Client: The target is a bacterial heme-binding protein: MEENRMILTDELCDKLCTAALEKSRELGVDVSFAVCDEHGLPRVYRRFGEALVLSITLVAGGYPLFYQGKIAGGIGVGGGTEEEDCAIAEYVVSVFEKLTK

The starting binder is a nanobody, numbered sequentially along its chain: QVKLEESGGGLVQAGGSLRLSCAASERTFSNYTMAWFRQAPGAEREFVAVINSNGGYTYYADSVKGRFTISRDNAKVTVYLQMNNLKREDTAVYFCAVIPLYLVGGALGMEVYWGQGTQVTVSS

The predicted pose of the binder on its target:
Amino acid sequence: MEENRMILTDELCDKLCTAALEKSRELGVDVSFAVCDEHGLPRVYRRFGEALVLSITLVAGGYPLFYQGKIAGGIGVGGGTEEEDCAIAEYVVSVFEKLTK
Amino acid sequence: QVKLEESGGGLVQAGGSLRLSCAASERTFSNYTMAWFRQAPGAEREFVAVINSNGGYTYYADSVKGRFTISRDNAKVTVYLQMNNLKREDTAVYFCAVIPLYLVGGALGMEVYWGQGTQVTVSS
């Protein structure tokens, strides 16, 4: 019997990326958006518009994703203000929660 | 080495309350998401609650929503778990975690650092 082991499908990652873009447009800020899997390996990186590209080691808009009591991966938003990055990331987490319930 | 030290566990009757604390040894942990997990005997470790670096975002496992509250004091580099209306199902070792998320060279990385755990036992 096959277990459901891949929650961050390419399709879900695309939807999360679309959610990030939508929120960034609502706030009027260009950002970079990234997704990693539960092992910290990259799944998505998108730089929207002319988002500032920074070499940073900390991401204020970084949030782990949880599914069925386990870490399913993580997302990160950078390039806006801390408040903007967090608002975009929180929206994307809410979309993840809705789509995986 | 990085140390996470949980405290506040113990034996409590069903319906009671406990407050767990987790102090981190490194000031920089105030910049990261922190979380609580738990592991009952014979079970896999499961997520309980998470709080982002500034405390503005919290998220809870369905099994604890409305009963548990996560908070943090970044001056003390400490995260708390207030547990109310405890049930026998809440019996577990509770682990504090720090979950650094990094964006480097366009790639998001994630790490998890674990504490040693504190036992919570809920009696009937």

Where do they meet?

Consultant: On the target's strands and neighboring loops and helices. The binder's CDR3 loop covers target Ala34 to Cys36 and Gly73 to Gly76, CDR2 faces target Tyr63 and Glu90, and the framework meets target Phe66. All structures and outcomes here are computed predictions, with no binding measurements behind them.

Client: The first trial changes binder tyrosine 32 to alanine and glycine 109 to proline. What happens?

Consultant: Tyr32, in CDR1, rests on target Leu58, while Gly109, in CDR3, grazes target Gly40. The variant scores far below the starting design and has no reliable placement. Losing the ring or stiffening the loop could be responsible.

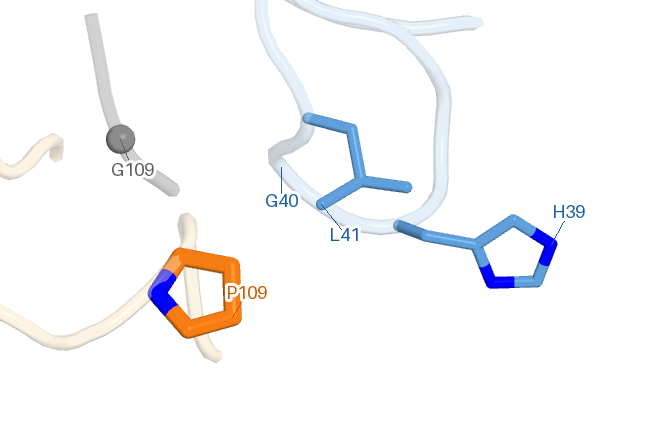
Binder glycine 109 to proline, overlaid on the earlier pose, with the old residue gray, the new orange, and target His39, Gly40 and Leu41 blue. These views use one predicted model apiece and draw its polar contacts as dashes; the text follows the consensus of the predictions, so the two can differ.

Client: What about tyrosine 102 to arginine, in CDR3?

Consultant: Tyr102 lies against target Thr57. A much weaker binder is expected. No dependable pose emerges, so it is only an inference that this spot prefers a ring to a flexible, charged chain.

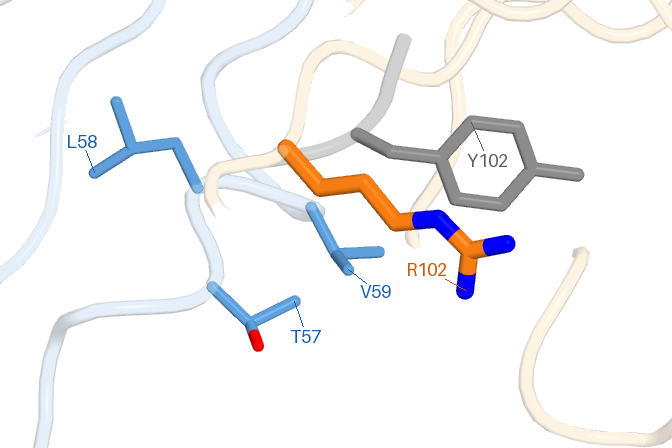
Binder tyrosine 102 to arginine, near target Thr57, Leu58 and Val59.

Client: And methionine 110 to tyrosine with valine 112 to phenylalanine, both in CDR3?

Consultant: Met110 contacts target Cys36, Glu38, Ile71 and Gly73, and Val112 just reaches that same Ile71. The pair scores far below the start, leaving the complex uncertain. Either rigid ring might crowd this patch.

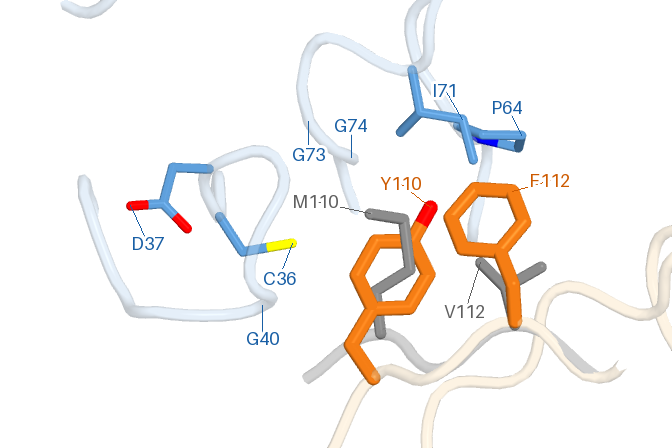
Binder methionine 110 to tyrosine and valine 112 to phenylalanine, overlaid on the earlier pose near target Cys36 and Ile71.

Client: How does binder glycine 109 to tyrosine fare?

Consultant: The glycine only brushes target Gly40. This variant scores above the start and becomes the current lead. Tyr109 leans on target Pro42, and binder Met110 gains a backbone hydrogen bond to target Gly40 while leaving Glu38. Aromatic rings pair well with proline, which may steady the loop.

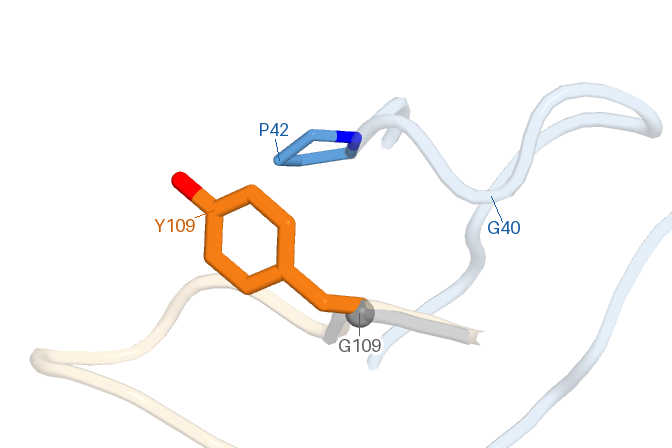
Binder glycine 109 to tyrosine, beside target Gly40 and Pro42.

Client: What about glycine 56 to arginine, in CDR2?

Consultant: Gly56 has no lasting target contact. The substitution scores far below the current lead. Arg56 forms a salt bridge with target Glu90, so the contacts don't explain the drop.

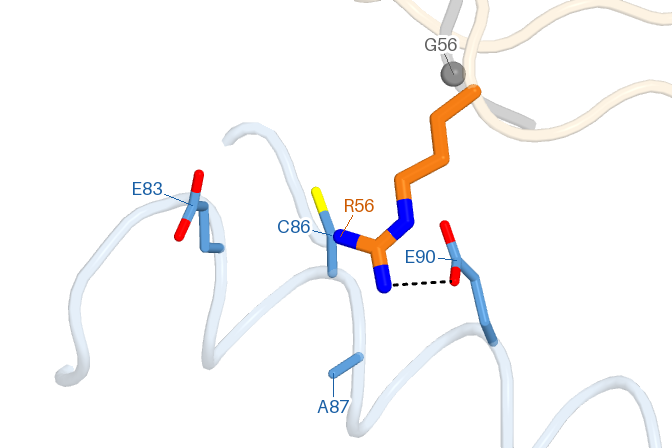
Binder glycine 56 to arginine, near target Glu83 and Glu90.

Client: And binder valine 112 to alanine?

Consultant: Val112 lightly touches target Ile71. The variant is expected to be a much weaker binder than the current lead. Ala112 makes no steady contact, and binder Met110 loses its hydrogen bond to target Gly40. Valine's branched side chain may help support the loop.

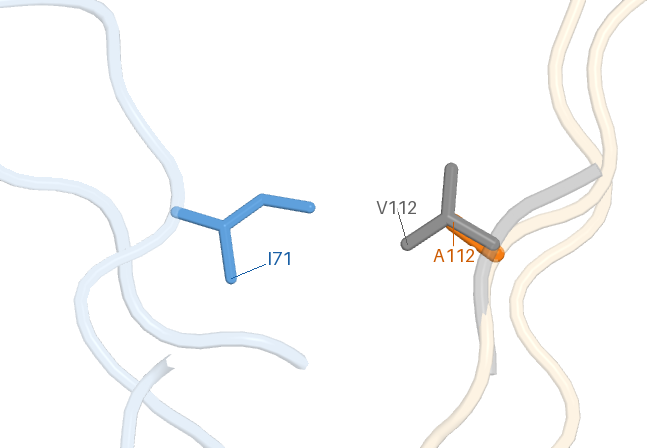
Binder valine 112 to alanine, near target Ile71.

Client: What comes of binder tyrosine 57 to tryptophan with methionine 110 to proline?

Consultant: Tyr57, in CDR2, meets target Tyr63 and Glu90 and hydrogen-bonds to Glu97. Met110 nestles among target Cys36, Pro64, Ile71 and Gly73, its backbone hydrogen-bonded to Gly40. The result scores far below the current lead, without a trustworthy pose. Proline lacks a backbone amide hydrogen and could disrupt that pairing, though this trial cannot separate the substitutions.

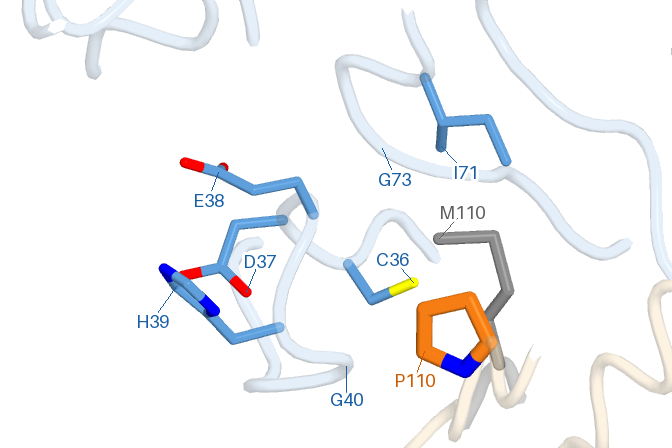
Binder methionine 110 to proline, near target Cys36, Gly40 and Ile71.

Client: How about alanine 107 to valine, in CDR3?

Consultant: Ala107 sits against target Pro42. Valine scores about level with the current lead and is not kept. Binder residues 107 and 109 both leave that proline, and the hydrogen bond to target Gly40 goes. New contacts may compensate: binder Val104 reaches target Ile56, and binder Met110 regains target Glu38.

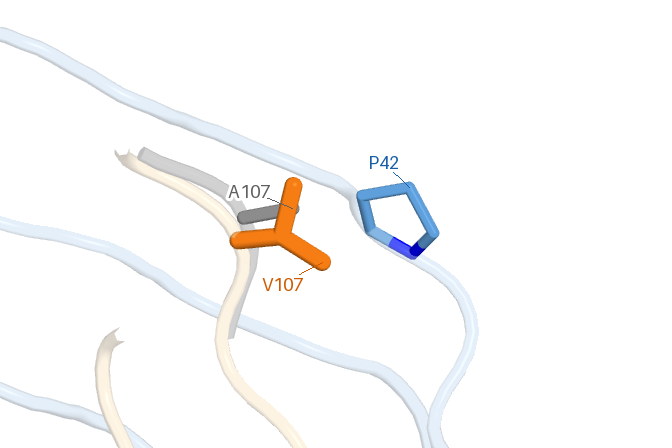
Binder alanine 107 to valine, near target Pro42.

Client: And binder alanine 107 to leucine?

Consultant: Starting from the same contact with target Pro42, this one scores below the current lead. Leu107 keeps that contact, but binder Met110 loses both packing and hydrogen bonding with target Gly40. The longer side chain may displace the loop, with no new contacts to offset it.

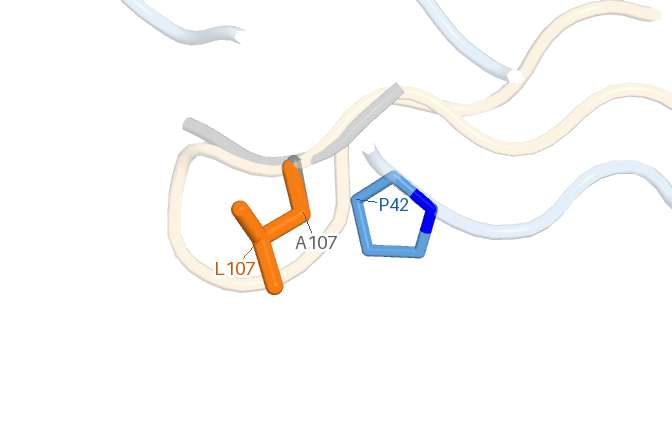
Binder alanine 107 to leucine, near target Pro42.

Client: What does glycine 105 to leucine do in CDR3?

Consultant: Gly105 shares a backbone hydrogen bond with target Ser55. Predicted binding is essentially unchanged, so glycine stays. Leu105 keeps the bond and rests against the serine, a small polar partner that probably offers leucine little.

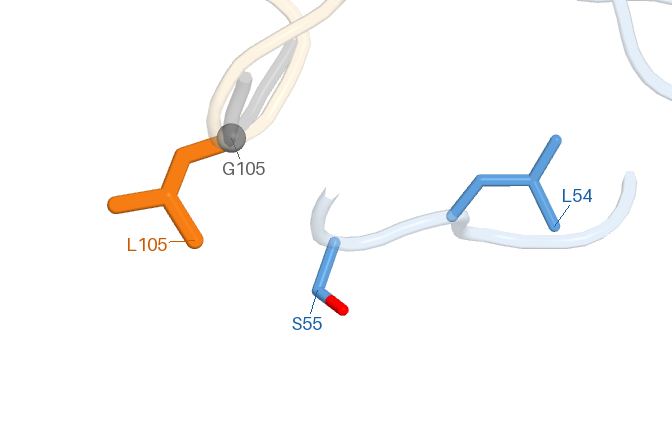
Binder glycine 105 to leucine, beside target Leu54 and Ser55.

Client: What about binder tyrosine 57 to tryptophan with glycine 106 to lysine?

Consultant: Tyr57 contacts target Tyr63, Glu90 and Glu97, while Gly106, in CDR3, skims target Ala34, Tyr45 and Leu54. This design is expected to be a much stronger binder and becomes the current lead. Trp57 stays on target Tyr63 and Glu90, and binder Tyr59 takes over the hydrogen bond to target Glu97. Lys106 lies along target Tyr45 and Val53, and binder Ser53 gains a hydrogen bond to target Gly61. The broader ring and lysine's hydrocarbon stem may both bury more surface, but neither can be credited alone. The result also makes proline the likelier culprit in the earlier pairing with Trp57.

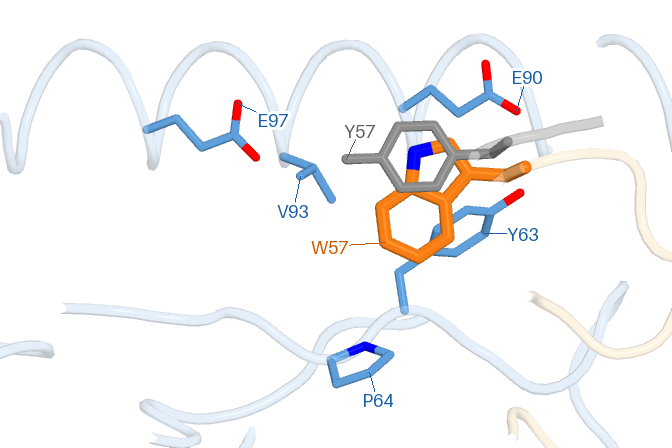
Binder tyrosine 57 to tryptophan, near target Tyr63, Glu90 and Glu97.

Client: And threonine 33 to proline, in CDR1?

Consultant: Thr33 touches target Pro64 and hydrogen-bonds to the backbone of target Gly62. Proline scores above the current lead and is carried forward. Pro33 fits against target Gly61 and Pro64. Its compact, rigid ring may outweigh losing both threonine's hydrogen bond and the one between binder Asn52 and target Tyr63.

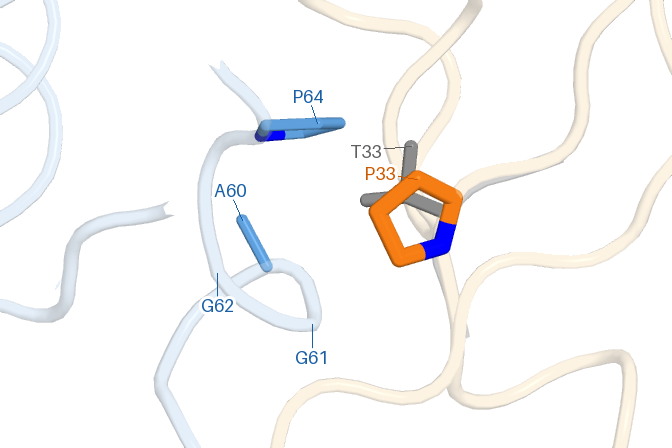
Binder threonine 33 to proline, beside target Gly61, Gly62 and Pro64.

Client: How does leucine 108 to tryptophan fare in CDR3?

Consultant: Leu108 sits on the target's strands at Ala34, Val35, Cys36 and Ile75. Tryptophan scores far below the current lead. It trades target Ile75 for Pro42 and Tyr45, the binder shifts, and binder Ser53 loses hydrogen bonds to target Ala60 and Gly61. The ring is probably too bulky for leucine's place.

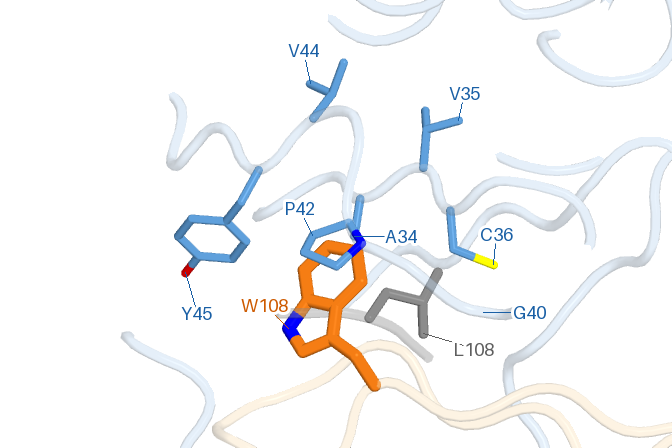
Binder leucine 108 to tryptophan, near target Ala34, Cys36, Pro42 and Tyr45.

Client: What about tyrosine 59 to methionine, in CDR2?

Consultant: Tyr59 lies against target Phe66 and Glu97. The variant scores much like the current lead, which stands. Met59 keeps both partners, suggesting a ring is optional here, although binder Leu103 loses its backbone hydrogen bond to target Ile56.

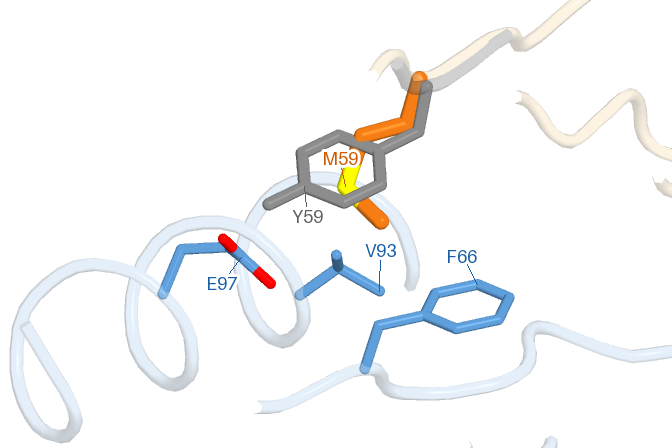
Binder tyrosine 59 to methionine, near target Phe66, Val93 and Glu97.

Client: And leucine 103 to tryptophan with methionine 110 to asparagine, in CDR3?

Consultant: Leu103 touches target Tyr45, Leu54 and Leu58 and hydrogen-bonds to Ile56. Met110 spans target Cys36, Glu38, Gly40, Ile71 and Gly73. The prediction is a much weaker binder than the current lead. Trp103 meets target Pro42 and Tyr45, while Asn110 merely grazes target His39. The binder moves, breaking its Ser53 hydrogen bonds to target Ala60 and Gly61. Added bulk at 103, a short polar side chain at 110, or both could be responsible.

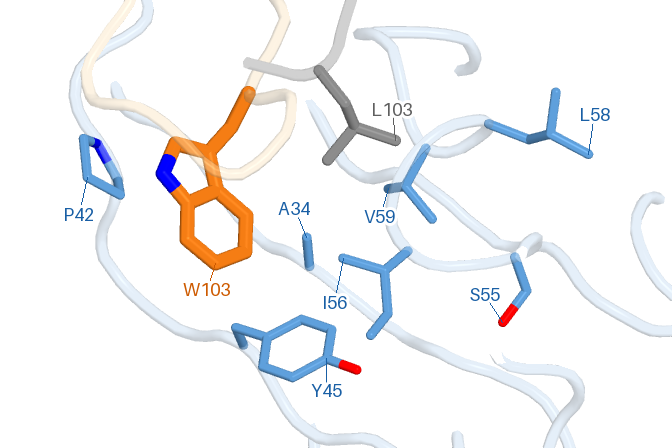
Binder leucine 103 to tryptophan, near target Pro42, Tyr45, Ile56 and Leu58.

Client: What does binder leucine 108 to valine do?

Consultant: Leu108 covers target Ala34 to Cys36 and Ile75. Valine scores far below the current lead. It exchanges target Ile75 for Leu58, and binder Ser53 loses its hydrogen bond to target Gly61. Since tryptophan also gives up target Ile75, leucine's reach and shape seem to matter beyond its hydrophobicity.

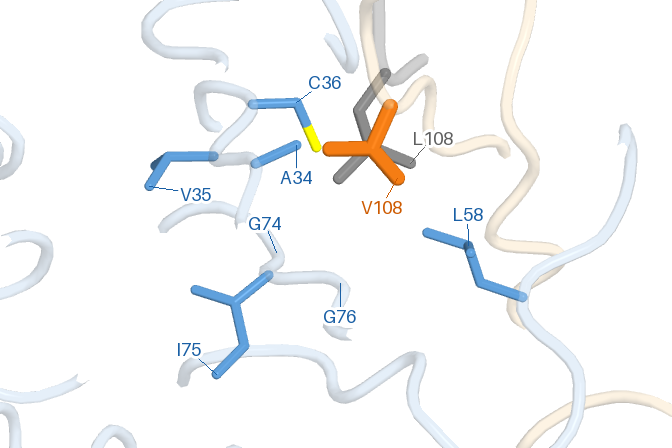
Binder leucine 108 to valine, near target Ala34, Cys36, Leu58 and Ile75.

Client: Which design comes out best overall?

Consultant: The one carrying Pro33, Trp57, Lys106 and Tyr109. It scores far above the start, with a confidently predicted interface: QVKLEESGGGLVQAGGSLRLSCAASERTFSNYPMAWFRQAPGAEREFVAVINSNGGWTYYADSVKGRFTISRDNAKVTVYLQMNNLKREDTAVYFCAVIPLYLVGKALYMEVYWGQGTQVTVSS

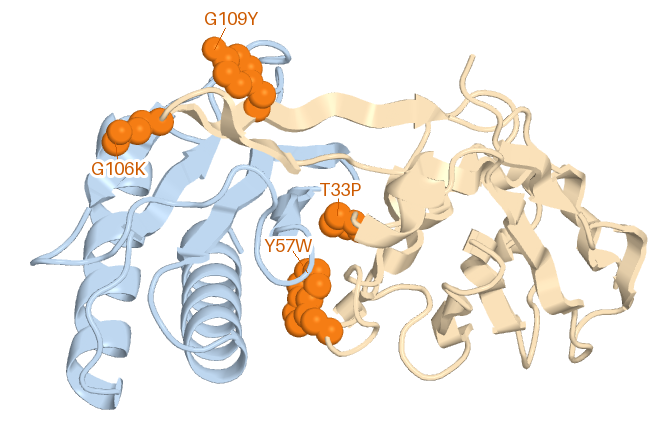
The final complex, with the target pale blue, the binder pale orange, and side chains that differ from the start as orange spheres.

Client: So what does this target want from a binder?

Consultant: The predictions favor medium-sized hydrophobic side chains in CDR3: Leu108 on the target's strands, Val112 beside target Ile71, and probably Leu103 and Met110, which change only in paired substitutions. They also favor keeping binder Tyr102, an aromatic residue at 109 against target Pro42, proline at 33 against target Pro64, and binder Trp57 together with Lys106. In the best design, backbone hydrogen bonds to target Gly40, Ile56 and Ala60 support this packing, while binder Phe37, Phe47 and Tyr59 cover target Phe66.

In the binder, the predictions argue against resizing Leu108, trimming Val112, and placing leucine at 107 or arginine at 56 or 102. They favor added packing that leaves the binder's pose and its main backbone pairings in place.